# Mutating a helical minibinder against UbiX

An arginine projects from the end of a helix on the flavin prenyltransferase UbiX, beside a largely hydrophobic surface formed by that helix and its neighbouring loops. A 67-residue minibinder lays two helices across this site.

Target sequence: MAVKKIIVGVSGASGTIYAVDLLKRLHAISNVEVHLVMSSWAKKNLSLESDYSIDQIKELADYTYNVHDQGAAIASGSFLNDGMVIVPASMKTVAGIASGFGDNLIARAADVAIKEQRKLILVPRETPLSVIHLENLTRLARLGVQIIPPIPAFYGHPKTIQDLINHQTMKILDAFSINNNLDNRWEGD

Starting binder: SNKERIRAALEVLLESFIRIRDLAAARMQRIAEAGNPEDAEEFRRLLELYRELEREIAEARRQLRQV

In silico complex, binder last:
């Protein structure tokens, strides 16, 4: 099987556990190469929201990049890859991508994905979402950016927080066409 | 095939627009429940966005029927 190269950006929104679960699932897949970049605020959120250390998260990725390193491989259009997911995507990061004025490696890699017409998935997390946030998301959706907010599963009747996380990870893996059975799928009526 | 790629792209657009429309509706519901008159301009912009997304959804569905 060909190796899938996936860029995982983790920005400063609440919900870092979604990133941790995704990274754990990707690490378990032999034909996936993970390129991780975390914002400074995301590293702080990891400590606040989980028992995982930065070093433990780095062990789940094949490559890790400094968010301030604009010369990193993933900043270049010549770096061939199979797409990018930003999980969670802060509204600051969304705004930077939507306006073209983002100034860190996460925003730069996302801009390259849009320019090169590669898959870009945003998992936006903000409560409440303002009309400005939603307008920015709409602008990106028009460019083909896939918007997958964390939404409670209305089917499957989740019993635990992990059930909700499994559903979100399933949606992200499905968007990359990675086979998985993490949760129930709606197959029609 | 080229038709399969076009169909996949339209399905991504449709799903994303529906999700954003539903988020806009949820925010409008929250504003209505709070009853704060200072939110009236935000509500108006949300309603405009909701209507715009309804048009985009209808157009994406129309295009999917032709693929």
């Amino acid at each position: 099987m060909a190796v899938k190269k996936i860029i995982v950006g983790v920005s400063g929104a609440s919900g870092t556990i979604y990133a941790v679960d995704l990274l754990k699932r990707l690490h378990a897949i032999s034909n996936v190469e993970v390129h991780l970049v975390m914002s400074s605020w995301a590293k702080k959120n990891l400590s606040l929201e989980s028992d995982y250390s930065i070093d433990q998260i780095k062990e789940l990725a094949d490559y890790t990049y400094n968010v301030h390193d604009q010369g990193a491989a993933i900043a270049s259009g010549s770096f061939l890859n199979d797409g990018m997911v930003i999980v969670p995507a802060s509204m600051k990061t969304v705004a930077g991508i939507a306006s073209g004025f983002g100034d860190n490696l996460i925003a730069r890699a996302a801009d390259v994905a849009i320019k090169e017409q590669r898959k870009l998935i945003l998992v936006p997390r903000e409560t409440p979402l303002s009309v400005i946030h939603l307008e920015n998301l709409t602008r990106l959706a028009r460019l083909g950016v896939q918007i997958i907010p964390p939404i409670p599963a209305f089917y499957g009747h989740p019993k635990t927080i992990q059930d909700l996380i499994n559903h979100q990870t399933m949606k992200i893996l499905d968007a990359f066409s990675i086979n998985n059975n993490l949760d129930n799928r709606w197959e029609g009526d | 095939s080229n038709k399969e790629r076009i169909r996949a792209a339209l399905e991504v657009l449709l799903e994303s627009f529906i999700r954003i429309r539903d988020l806009a509706a949820a925010r409008m519901q929250r504003i209505a429940e709070a009853g704060n008159p200072e939110d009236a301009e935000e509500f108006r912009r949300l309603l405009e966005l909701y209507r715009e997304l309804e048009r985009e959804i209808a157009e994406a569905r129309r295009q999917l029927r032709q693929v």

All structures and effects here come from a structure prediction model, and real binding may differ.

That arginine is R142. Residues numbered above 100 belong to the target, and the others named here to the binder. Binder helix 1 runs from R142 across the loop holding I147 and P149, while helix 2 follows the target helix from V131 to R142. Each design modifies the baseline, the best design so far, which is initially the starting binder.

## S16F and F17I

What happens when helix 1 takes S16F and F17I together?

The design is far less likely to bind, by the model. S16 hydrogen-bonds to the I147 backbone and F17 rests against A141 and R142, but the mutant cannot be placed reliably. Phenylalanine lacks serine's hydroxyl and may crowd the loop, though either mutation could be responsible.

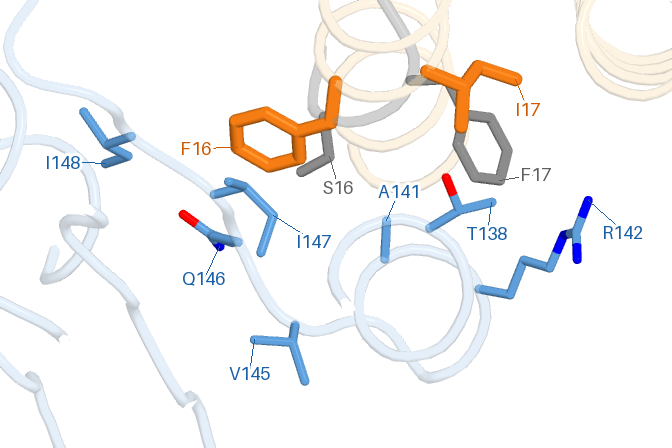
S16F and F17I near A141, R142 and I147, with old side chains gray, new ones orange and target residues blue. Each close-up shows one of several predicted models, with close polar atoms joined by dashes; the description keeps to bonds found in a majority of the models.

## E42F

How does E42F, in helix 2, fare?

The model makes binding much less likely. E42 lies against V131, and with phenylalanine no dependable arrangement emerges. A ring might seem a natural partner for valine, but it may be too bulky here.

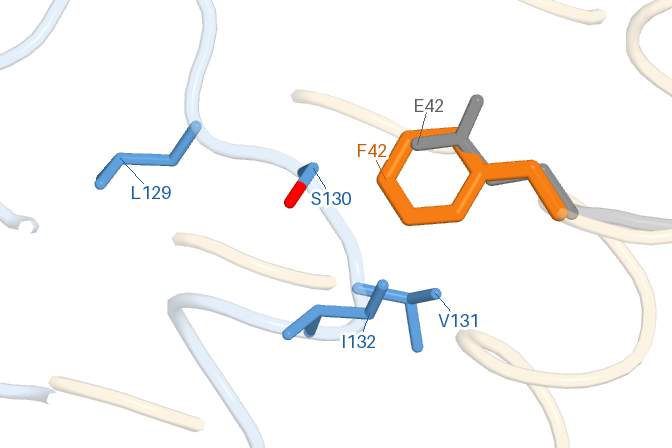
E42F laid onto the earlier pose, near S130, V131 and I132.

## A24V

What does A24V do in helix 1?

It makes the design far more likely to bind, by the model. Alanine only grazes L134, whereas valine's extra methyl groups settle against it, probably filling a hydrophobic gap. I20 loses its contact with L134, and R27 with P128, yet the trade appears worthwhile. A24V joins the baseline.

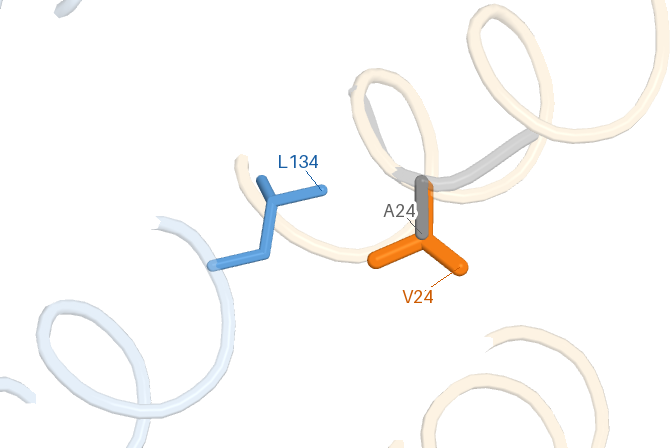
A24V beside target L134.

## R19N

What follows from R19N in helix 1?

Binding becomes far less likely in the model. R19 hydrogen-bonds to the I147 backbone and lies along I148 and P149. With asparagine, the binder sits differently and residue 19 meets I151 instead. In this sequence, the shorter side chain may not hold the loop in register.

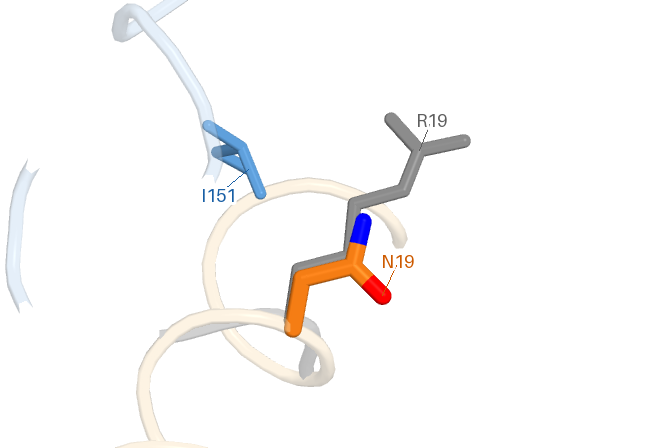
R19N near I151, with the old binder laid onto the new pose.

## F17L and A60T

How do F17L in helix 1 and A60T in helix 2 compare with the baseline?

By the model, this design is more likely to bind, and both mutations carry forward. The contacts do not explain why. L17 only brushes A141, residues 13 and 17 no longer sit snugly against R142, and residue 60 has no consistent target contact in either form.

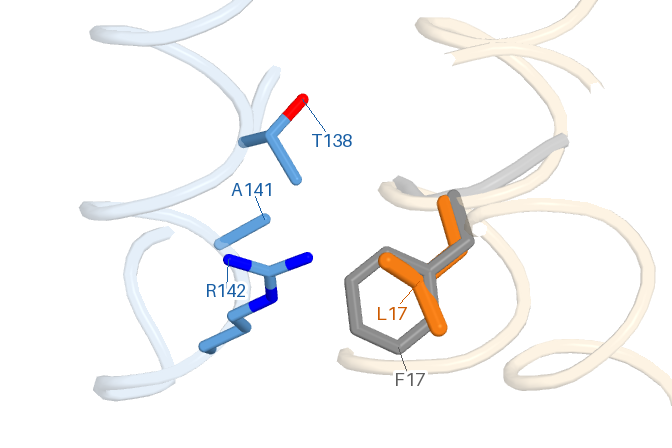
F17L near T138, A141 and R142.

## L13K and L17F

What if helix 1 takes L13K while L17F restores the phenylalanine?

The model finds the pair more likely to bind. L13 only skims A141 and R142, but K13 lies along R142 and hydrogen-bonds to its backbone, plausibly because carbonyls at a helix end are free to accept a donor. F17 again covers A141 and R142, E52 closes against R142, and L53 meets T138. Neither mutation can be credited alone. The baseline now carries L13K, A24V and A60T.

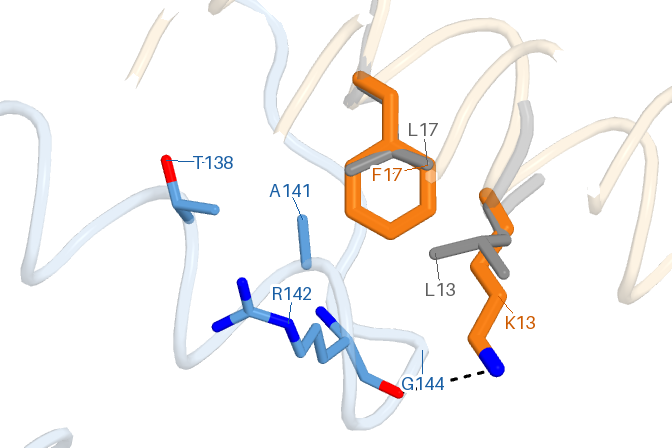
L13K and L17F near A141, R142 and G144.

## R19H and E42D

Where do R19H and E42D, one in each helix, leave the design?

It is about as likely to bind as before, by the model, so the baseline stays. H19 keeps P149 but gives up I148 and the I147 hydrogen bond, and the shorter D42 scarcely reaches V131. Removing arginine's positive charge from near K171 may offset these losses.

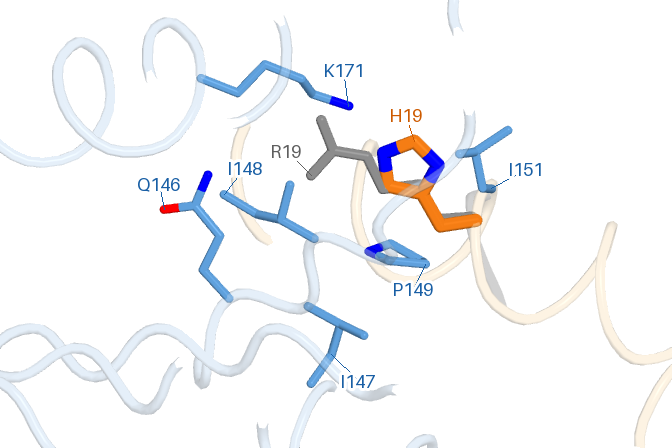
R19H near I147, I148, P149 and K171.

## E52R

What does reversing a helix 2 charge with E52R do?

The modelled chance of binding drops sharply. E52 forms a salt bridge with R142, whereas R52 finds no lasting partner, probably because like charges repel. The binder shifts, parting K13 from R142 and R19 from I148.

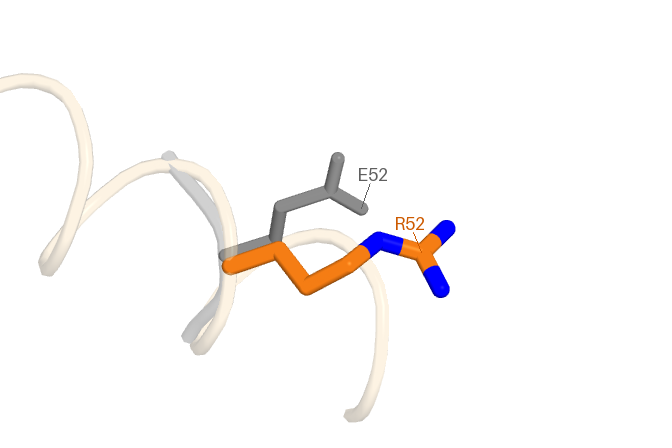
E52R, with the old binder laid onto the new pose and no target residue close enough to draw.

## S16Q and L46G

How does the binder respond to S16Q in helix 1 and L46G in helix 2?

It is less likely to bind, according to the model. Q16 keeps the I147 backbone hydrogen bond and adds one to V145, and R27 gains S130. However, K13 loses its hydrogen bond, R19 leaves I148, and I20 leaves I147. Glycine gives up most of leucine's contact with V131 and may loosen the helix. An extra hydrogen bond need not improve the whole interface.

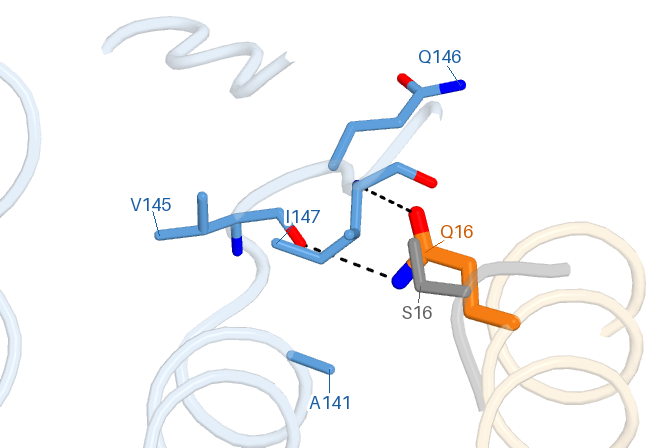
S16Q near V145, Q146 and I147.

## E42R and L49E

What comes of E42R and L49E in helix 2?

The model rates binding far less likely and offers no trustworthy placement. In the baseline, E42 touches V131, and L49 nestles among L134, E135 and T138. Glutamate at 49 would probably bury a charge beside the acidic E135, although E42R may also contribute.

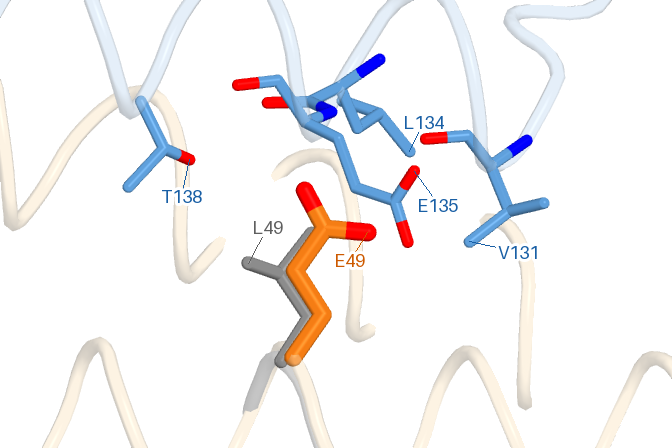
L49E laid onto the earlier pose, near L134, E135 and T138.

## V12Y

What is the effect of V12Y in helix 1?

The predicted likelihood of binding hardly moves, and valine stays. Tyrosine keeps the Q146 contact, reaches A175 and hydrogen-bonds to the D174 backbone. These peripheral gains may merely repay the cost of ordering a larger side chain and displacing water.

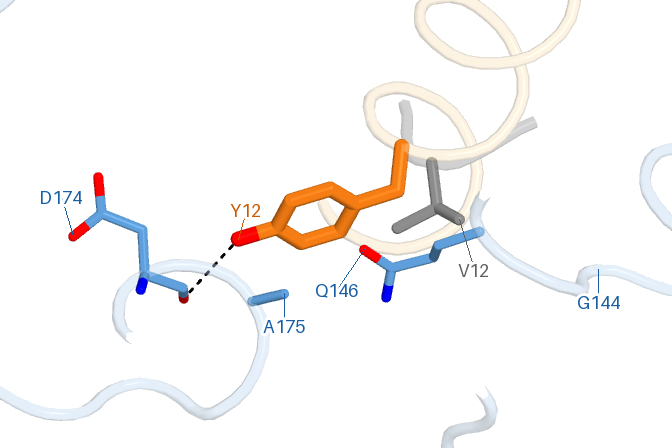
V12Y near Q146, D174 and A175.

## S16Q and R45M

What if S16Q is paired with R45M in helix 2?

This design is much less likely to bind, by the model. M45 keeps arginine's contact with V131 but cannot form its salt bridge to E135. Q16 still bonds to the I147 backbone, while R19, I20 and L23 lose I148, I147 and P149 respectively. Both S16Q designs shed loop contacts, suggesting that glutamine props helix 1 away, though neither isolates it.

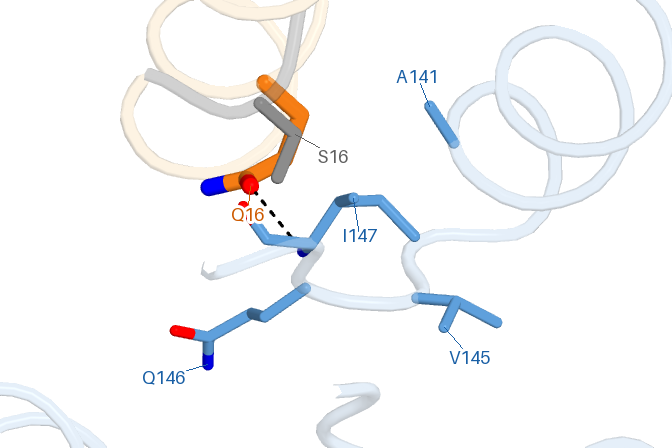
S16Q near A141, Q146 and I147.

## K13Y

How does K13Y, in helix 1, turn out?

By the model, binding is far less likely. Lysine's hold on R142 disappears, the binder shifts so that Y13 meets L129, and E52 no longer rests against R142. The rigid ring apparently cannot replace a flexible chain tipped with an amine.

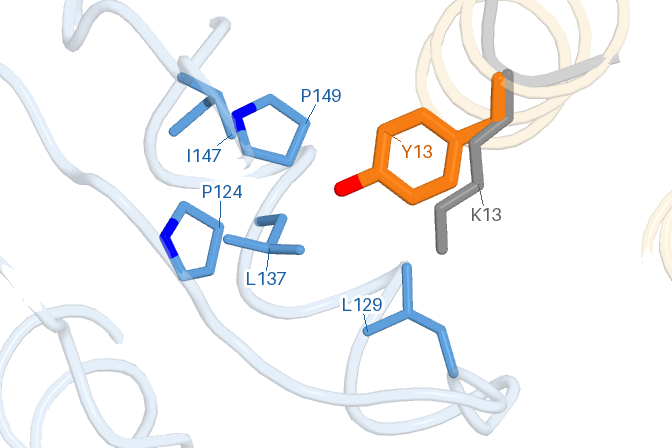
K13Y near L129, L137 and P149, with the old binder laid onto the new pose.

## V12I and L23I

What do V12I and L23I do to helix 1's fit?

They leave the design far less likely to bind in the model, with no reliable position on the target. In the baseline, V12 touches Q146, and L23 fits among L129, L134, P149 and I151. Since position 12 tolerates tyrosine, suspicion falls on I23, whose branch near the backbone may not suit the pocket, but it is not tested alone.

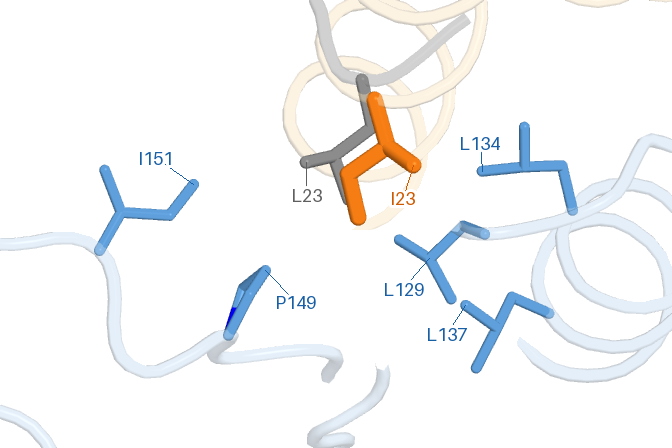
L23I laid onto the earlier pose, near L129, L134, P149 and I151.

## L23Y

What about L23Y at the same position?

The design is less likely to bind, by the model. Tyrosine touches the same target residues as leucine, but I20 loses I147. The larger, more polar ring may occupy the pocket at its neighbour's expense.

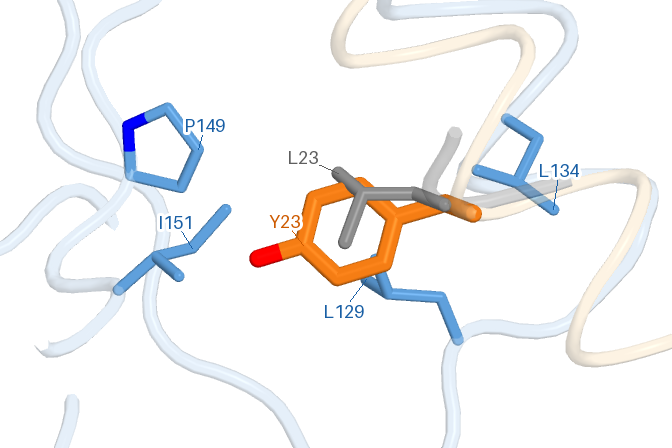
L23Y among L129, L134, P149 and I151.

## R19N and E54S

What happens when R19N is combined with E54S in helix 2?

The model finds binding about equally likely, and the baseline stands. N19 loses I148 but keeps P149 and the I147 hydrogen bond, without placing a charge near K171. Residue 54 makes no sustained target contact either way. The contrast with R19N alone suggests that context matters: K13, T60 or S54 may help preserve the pose.

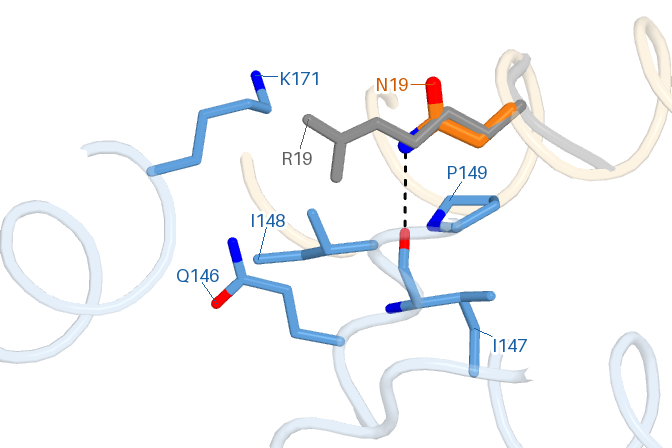
R19N near I147, P149 and K171.

## What this target wants

The best design carries L13K, A24V and A60T. By the model, it is far more likely to bind than the starting binder, and its interface is confidently predicted.

Final binder: SNKERIRAALEVKLESFIRIRDLVAARMQRIAEAGNPEDAEEFRRLLELYRELEREIAETRRQLRQV

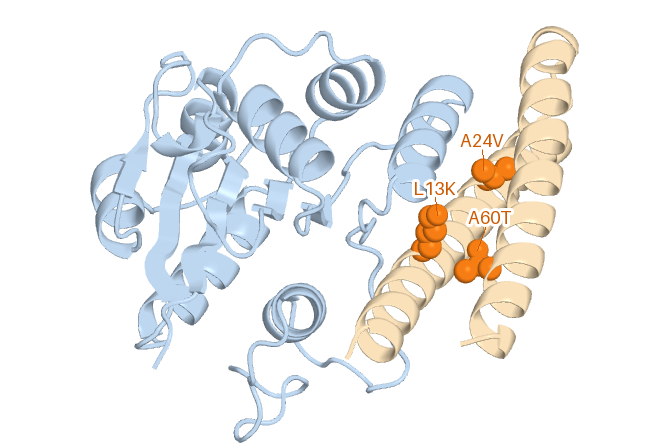
The final complex, with the target pale blue, the binder pale orange and the L13K, A24V and A60T side chains as orange spheres.

Around target R142, the predictions favor lysine at 13 for the backbone, phenylalanine alongside it at 17, and glutamates at 52 and 56 for the charge. Around L134, they favor fitted aliphatic side chains: valine at 24, the clearest single gain, and leucines at 23 and 49. A small hydrogen-bonding serine at 16 and isoleucine at 20 hold I147, while R45 and L46 cover V131 and R45 pairs with E135.

Position 12 accepts tyrosine, and 19 can vary in some backgrounds. The predictions disfavor a positive charge at 52 and the aromatic rings tried at 13, 23 and 42. Less certainly, because the mutations come in pairs, they also argue against bulk at 16, isoleucine at 23, losing the charge at 45, glycine at 46 and an acid at 49.